Engineer: This site on the DUF4326 domain-containing protein mixes charged and hydrophobic side chains across helices and loops. How can an antibody Fv cover the greasy parts without stranding the charges?

The target: MPERIQRRRTKGWRMPEGAIYVGRPTKWGNPYALDIYRTDYPEYADQPGEWRRMATSDFHGLVTGRWDRFDDIPDYPRDAITELRGHDLVCWCPLDQPCHADVLLELANA

The starting Fv: VH: QVQLQQSGPGLVKPSGTLSLTCAVSGASISSLSVWSWVRQSPGRGLEWIGGIFLRDLTFYSPSLKSRVTMSVDQPKNQFSLHLTSVTAADTAVYYCAREEQGLDYWGQGTLVTVSS VL: DIQLTQSPSSLSVSVGDRVTITCRASQAIYKNLAWYQQKPGKAPKLLLYAADKLQSGVPSRFSGSGSGTDFTLTISSLQPEDFATYYCQHDRPWSFFGGGTKVEIK

Computed backbone of the complex, before any changes:
């Protein structure tokens, strides 16, 4: 079953064969940067996982068409999500935190 | 054609757990939707309780977060609400709803009374 | 937390009147706002989403505008079936409802 894999900066870490990096600046990157939530929801500064949950929820709305266009948020290539089917997905997010890659795994392999 | 049918007890004792289920027909619960619960009482108006998507990615109202859980039963095409440690303030009509662009389909509503 | 303030809380109007209801958010919410109509004993009915997009099956006399913090629902010529309570809702990522605006017959 395809899984999310955390990309790391440790020496010797290598991208697994067949895995796809889905972070920025790729076309699959989450356009909802955490700085948006730091600005709009500063009361959660002591709970950084909540900003990641907000960004993941917003990403889900964007890629499923639940939300219409937002100012300053670029269009997302929703048709390209099928290219991810069957591949492990790589991003920087810790595995114990929500990530847009979790949304992509579910949509691509549904 | 999408229909949401609610079930669950209408009377709950104080400190007990309120449990409701919403059965979905005319659409798959694993579709690209958010599955939500909303309640309404005379003193509070409409209050969003929470929503669930991706089977287990939940967002709960900050005021209820410590007492709320939601779950999806994909084989039964149902989703559920559990609210613990209820008081009289939790007496309300509870609605389930689907969210696509807005809350576009709603269940019939269930009056839940918290009373000894 | 985001708070939505609706104005007015109620209004008395006649059939044919132009009705304007406002909703103000305590912080910017872009266009992530929906409008609902509710009649007694019934679930709310979605009227508009994304601030200004009309839901299928809703009469064109309903329209919405706004972005950021200030939003408006307009009924261009009130019909007898439009006497109801109207709610705004922010739908991302935590959802909040406004307090409602009751539109009553004069």
């Amino acid at each position: 079953m395809p899984e999310r894999i955390q990309r790391r900066r440790t020496k010797g870490w290598r991208m697994p064969e067949g895995a796809i990096y889905v972070g920025r600046p790729t076309k699959w990157g989450n356009p909802y940067a955490l700085d948006i939530y730091r600005t709009d929801y500063p009361e959660y500064a002591d709970q950084p996982g909540e900003w990641r949950r907000m960004a993941t929820s917003d990403f889900h709305g964007l890629v499923t068409g639940r939300w219409d266009r937002f100012d300053d948020i670029p269009d997302y290539p929703r048709d390209a999500i099928t290219e991810l089917r069957g591949h492990d997905l790589v991003c920087w997010c810790p595995l114990d935190q929500p990530c847009h890659a979790d949304v992509l795994l579910e949509l691509a392999n549904a | 054609q999408v229909q949401l049918q609610q079930s669950g007890p209408g009377l709950v004792k104080p400190s007990g757990t309120l449990s409701l289920t919403c059965a979905v027909s005319g659409a798959s619960i694993s579709s690209l939707s958010v599955w939500s619960w909303v309640r309404q009482s005379p003193g509070r108006g409409l209050e969003w309780i929470g929503g669930i998507f991706l089977r287990d990615l939940t967002f709960y109202s900050p005021s209820l977060k410590s007492r709320v859980t939601m779950s999806v039963d994909q084989p039964k095409n149902q989703f559920s609400l559990h609210l613990t440690s209820v008081t009289a303030a939790d007496t309300a009509v509870y609605y389930c709803a689907r969210e696509e662009q807005g809350l576009d389909y709603w269940g019939q509503g269930t009056l839940v009374t918290v009373s000894s | 937390d985001i708070q939505l303030t609706q104005s007015p809380s109620s209004l008395s109007v006649s059939v044919g009147d132009r009705v304007t209801i406002t909703c103000r958010a305590s912080q910017a919410i872009y266009k992530n706002l929906a409008w609902y109509q509710q009649k007694p004993g019934k679930a709310p009915k979605l009227l508009l989403y994304a601030a200004d997009k009309l839901q299928s099956g809703v009469p064109s006399r309903f329209s919405g505008s706004g972005s950021g913090t200030d939003f408006t629902l307009t009924i261009s010529s009130l019909q007898p079936e439009d006497f109801a309570t109207y709610y705004c809702q922010h739908d991302r990522p935590w959802s909040f409802f406004g307090g409602g605006t009751k539109v009553e017959i004069k």

Analyst: Every structure and binding outcome here is computed, not measured. H: and L: mark the binder's heavy and light chains, and unprefixed residues are the target's. Numbering is sequential along each chain.

Engineer: We're deciding which designs to keep. Should H:E100L/H:Q101R bind worse than the start?

Analyst: No, it's predicted to bind about the same, so the start remains the running best. In CDR-H3, H:Leu100 rests on Thr64, where the glutamate only grazed Arg66. H:Arg101 touches Gly65 but gives up glutamine's hydrogen bond to that backbone and its contact with Arg66.

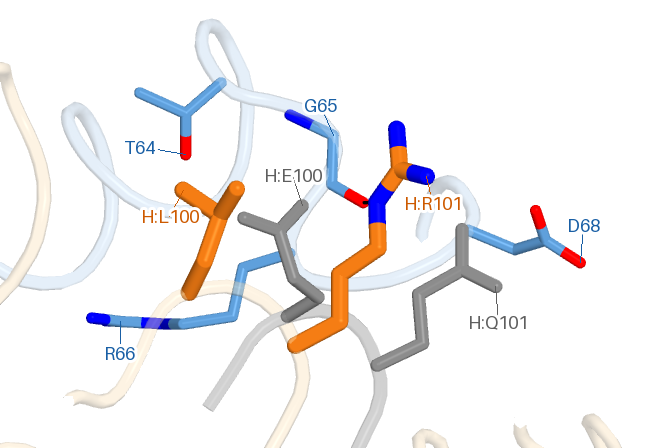
H:E100L/H:Q101R near Thr64, Gly65 and Arg66, with old side chains gray, new ones orange and target residues blue. Only one of the repeated predictions is pictured each time, with dashes for its possible hydrogen bonds; a bond that most other predictions lack is treated as absent in the text.

Engineer: For L:Y30W, which way does binding move?

Analyst: Upward in the prediction, making this the running best. The CDR-L1 tyrosine only skimmed Ile36, Asp40 and Phe70, whereas tryptophan settles against Phe70, plausibly through its larger ring. H:Ser31 also gains a hydrogen bond to Glu106.

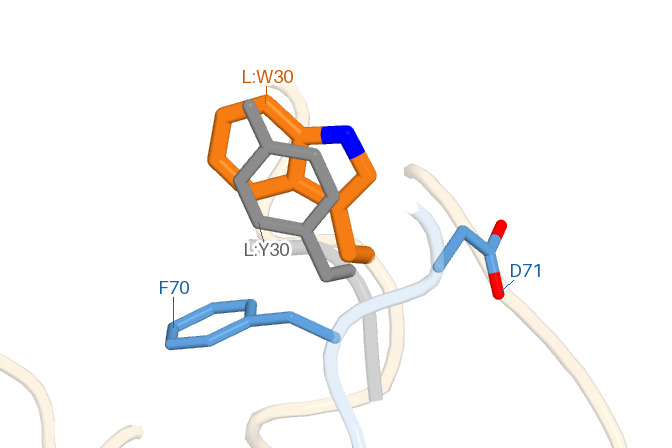
L:Y30W near Phe70 and Asp71, with the old binder laid onto the new pose.

Engineer: How does L:N32W/L:R92F look for binding?

Analyst: Poor: predicted binding is far worse, with no reliable pose. L:Asn32 only brushed Trp67 and Phe70, while L:Arg92 lay against both and formed a salt bridge with Asp58. Lost charge pairing or crowding could be responsible.

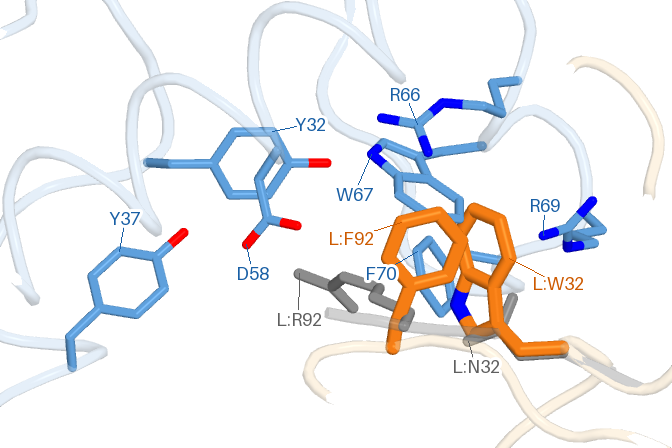
L:N32W/L:R92F laid onto the earlier design's pose, near Asp58, Trp67 and Phe70.

Engineer: Should H:Q101D/L:W30L bind worse than the running best?

Analyst: Yes, far worse by prediction, and its placement is uncertain. Shorter, charged aspartate may miss the Gly65 backbone, and leucine may cover Phe70 less well, but their effects can't be separated.

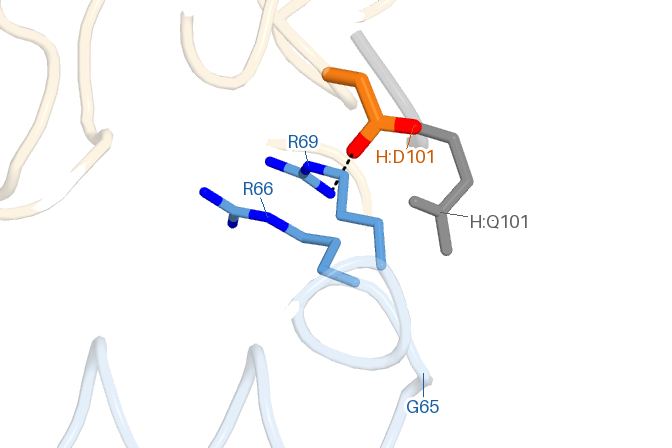
H:Q101D near Gly65, Arg66 and Arg69.

Engineer: Which direction for H:L32V?

Analyst: Downward: computed binding deteriorates. This CDR-H1 residue keeps its backbone hydrogen bond to His60, but valine meets Thr64 instead of Leu107, and H:Ser31 loses Glu106. Leucine's longer reach seems useful.

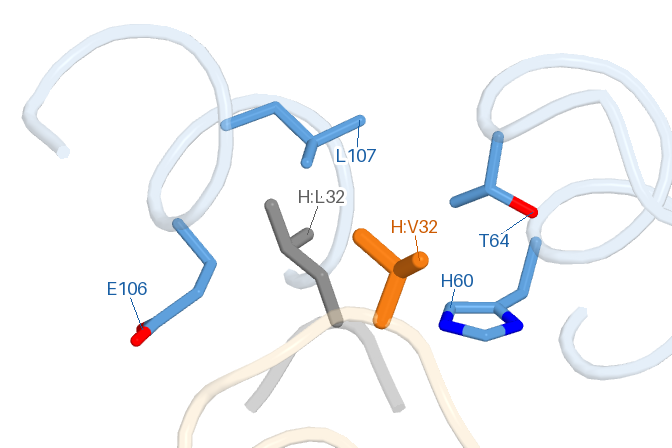
H:L32V near His60, Thr64 and Leu107.

Engineer: How does H:D56S/H:F59V look?

Analyst: Unremarkable, with predicted binding about unchanged. In CDR-H2, neither H:Asp56 nor serine holds a steady contact. H:Phe59 covered Arg53, Met54 and Ser57, while valine scarcely reaches Arg53 and Ser57. The contacts don't explain why that loss is tolerated.

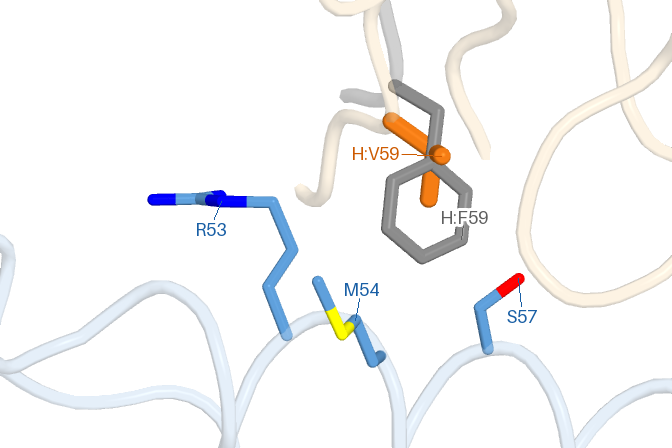
H:F59V near Arg53, Met54 and Ser57.

Engineer: Should H:E100L alone bind worse than the running best?

Analyst: Yes, it's expected to bind worse, although leucine again reaches Thr64. Glutamate barely met Arg66, but its negative charge may suit that neighborhood. The earlier neutral pairing had both H:Arg101 and L:Tyr30, so context may matter.

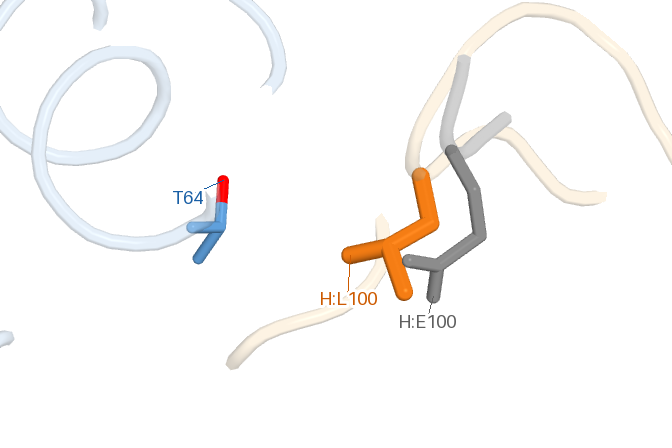
H:E100L beside Thr64.

Engineer: Which way does H:E100G/L:P93S take binding?

Analyst: Downward, the prediction says. H:Gly100 has no lasting contact, and in CDR-L3, L:Ser93 swaps proline's faint touch on Tyr41 for one on Met54. Removing the glutamate may again hurt, though serine could contribute.

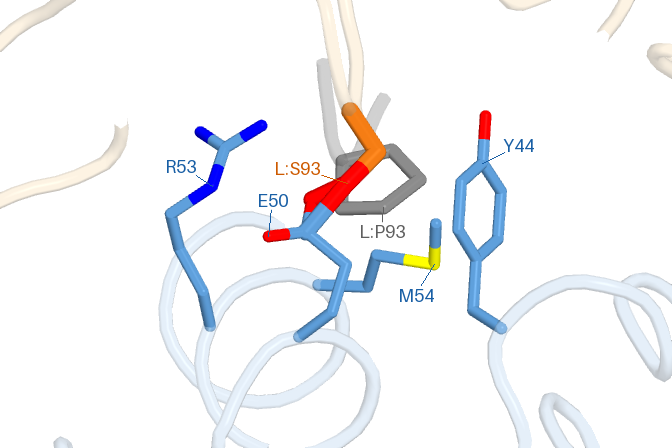
L:P93S near Tyr44 and Met54, with the old binder laid onto the new pose.

Engineer: How does L:W94F look?

Analyst: Unremarkable: modelled binding is about the same, so it isn't kept. L:Trp94 has no steady contact in the running best, whereas the smaller phenylalanine nestles against Tyr44 and Met54. That packing alone seems insufficient.

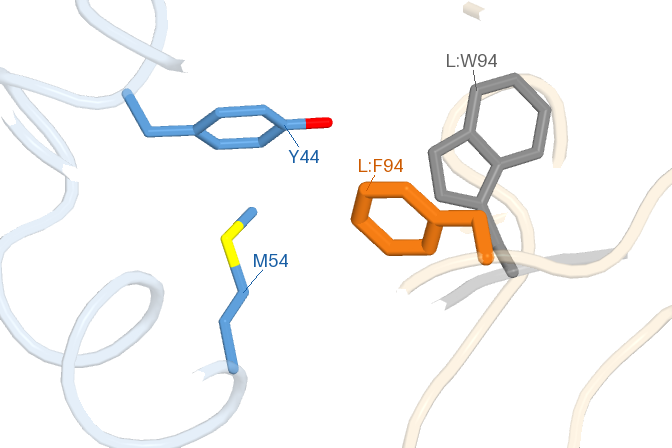
L:W94F near Tyr44 and Met54.

Engineer: Should L:D91T fall below the running best?

Analyst: No, it's predicted to be about level. L:Asp91 grazes Trp67, and threonine grazes Trp67 and Arg66. Such marginal contact may explain why the charge matters little here.

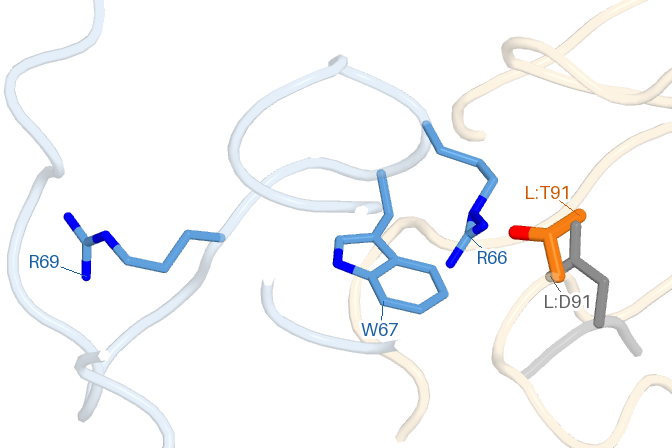
L:D91T near Arg66, Trp67 and Arg69.

Engineer: What's the direction for L:P93Q/L:W94F?

Analyst: Sharply upward in predicted binding, and both mutations join the running best. Where proline hardly reached Tyr41, L:Gln93 hydrogen-bonds to Tyr41, Asp58 and the Met54 backbone. L:Phe94 sits against Tyr41, Tyr44 and Met54, and L:Arg92 gains a salt bridge with Asp40. Since L:W94F alone was neutral, the gain likely depends on glutamine, whose amide both donates and accepts hydrogen bonds, perhaps helped by the phenylalanine.

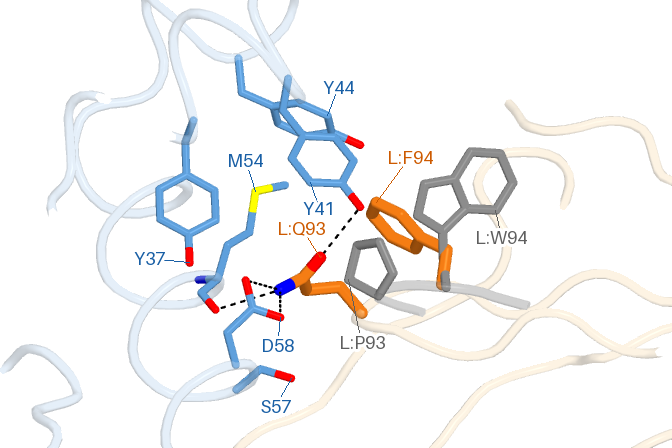
L:P93Q/L:W94F near Tyr41, Tyr44, Met54 and Asp58.

Engineer: How does H:S31G/H:F53L look?

Analyst: Promising: computed binding improves, and this becomes the running best. H:Ser31 bonded to Glu106, while H:Gly31 hydrogen-bonds through its backbone to both His60 and Glu106. H:Leu53 retains phenylalanine's contacts with Ser57 and His60, and H:Leu54 now reaches His60. Smaller residues may let these loops settle closer, but neither mutation is isolated.

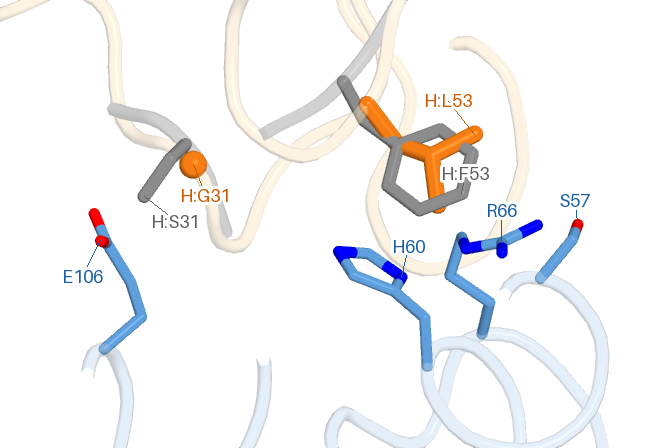
H:S31G/H:F53L near Ser57, His60 and Glu106.

Engineer: Should H:R55T/L:W30Y bind worse than that?

Analyst: No, about the same is expected, and the running best stands. H:Thr55 loses arginine's salt bridge with Glu106, while L:Tyr30 keeps Phe70 but loses Asp71. Tryptophan helped earlier, so its advantage may depend on context, or the mutations may offset each other.

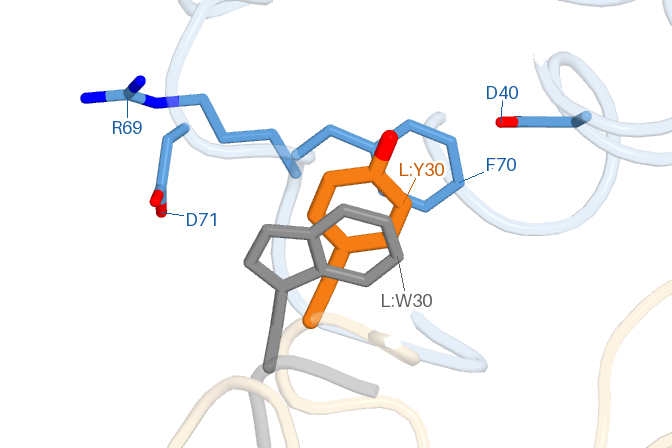
L:W30Y near Phe70 and Asp71.

Engineer: Which direction for H:L53T?

Analyst: Steeply downward, as modelled. Threonine keeps His60 but loses Ser57. H:Leu54 also leaves His60, and H:Phe59 leaves Arg53 and Met54. A larger hydrophobic residue, leucine or phenylalanine, probably seats CDR-H2 better than this small polar one.

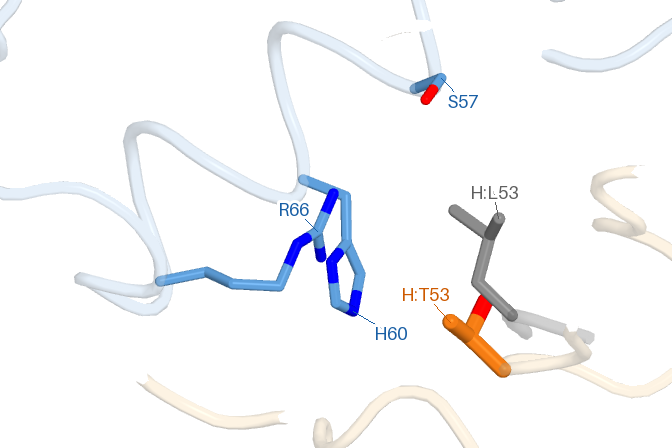
H:L53T near Ser57 and His60.

Engineer: How does H:L57P look?

Analyst: Poor, with far worse predicted binding. Leucine lay across Arg53, Thr56 and Pro98, and proline holds none of them. H:Gly31 loses its hydrogen bonds to the target too, suggesting that proline's constrained backbone disturbs the fit beyond its own loop.

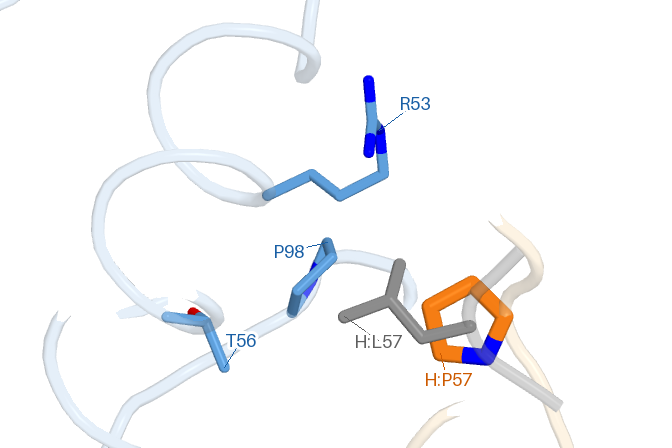
H:L57P near Arg53, Thr56 and Pro98.

Engineer: Should L:N32L bind worse than the running best?

Analyst: No, the prediction is about equal, so it isn't carried forward. Leucine keeps asparagine's contact with Trp67 and adds Phe70. It suits that aromatic patch chemically, but brings no evident benefit.

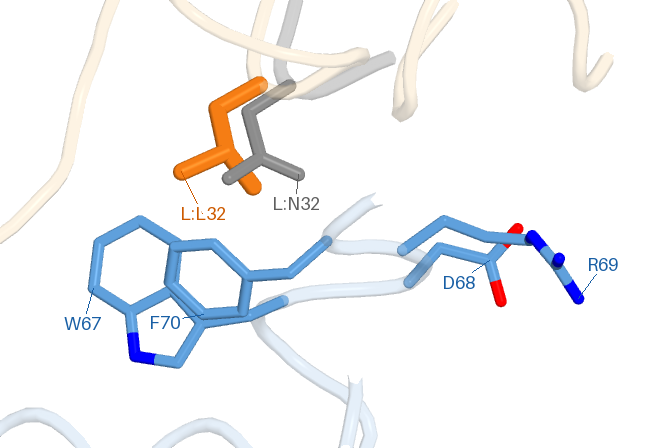
L:N32L near Trp67 and Phe70.

Engineer: Which design is best overall?

Analyst: The one carrying H:S31G/H:F53L/L:Y30W/L:P93Q/L:W94F. It's predicted to bind far better than the start, with a confidently modelled interface.

Its sequence: VH: QVQLQQSGPGLVKPSGTLSLTCAVSGASISGLSVWSWVRQSPGRGLEWIGGILLRDLTFYSPSLKSRVTMSVDQPKNQFSLHLTSVTAADTAVYYCAREEQGLDYWGQGTLVTVSS VL: DIQLTQSPSSLSVSVGDRVTITCRASQAIWKNLAWYQQKPGKAPKLLLYAADKLQSGVPSRFSGSGSGTDFTLTISSLQPEDFATYYCQHDRQFSFFGGGTKVEIK

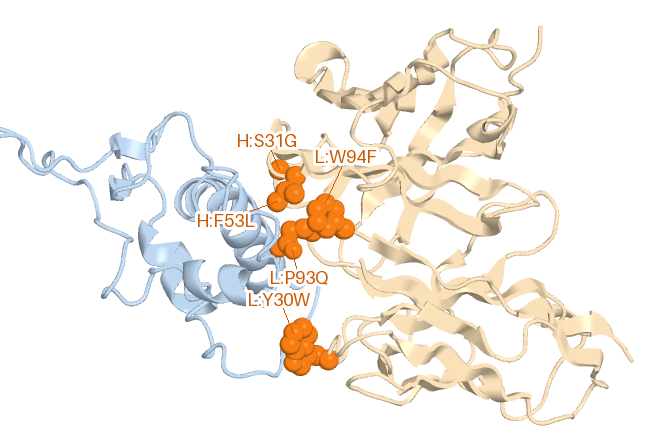
The final complex, with the target pale blue, the binder pale orange and side chains that differ from the start as orange spheres.

Engineer: So what does this target want from a binder?

Analyst: In the light chain, the predictions favor a hydrogen-bonding amide at L:Gln93 paired with aromatic L:Phe94, facing Tyr41, Tyr44, Met54 and Asp58. Positive L:Arg92 pairs with Asp40 and Asp58, and an aromatic ring such as L:Trp30 covers Phe70.

In the heavy chain, they favor hydrophobic reach: H:Leu32 toward Leu107, H:Leu53 on Ser57 and His60, and H:Leu57 across Arg53, Thr56 and Pro98. They also support H:Gly31 together with H:Leu53, and keeping acidic H:Glu100 near Arg66.

They argue against replacing those leucines with valine, threonine and proline, respectively, and against the pairs L:N32W/L:R92F and H:Q101D/L:W30L. Extra hydrophobic contact alone often brings no predicted gain. The largest improvement combines packing with hydrogen bonds to the site's polar groups.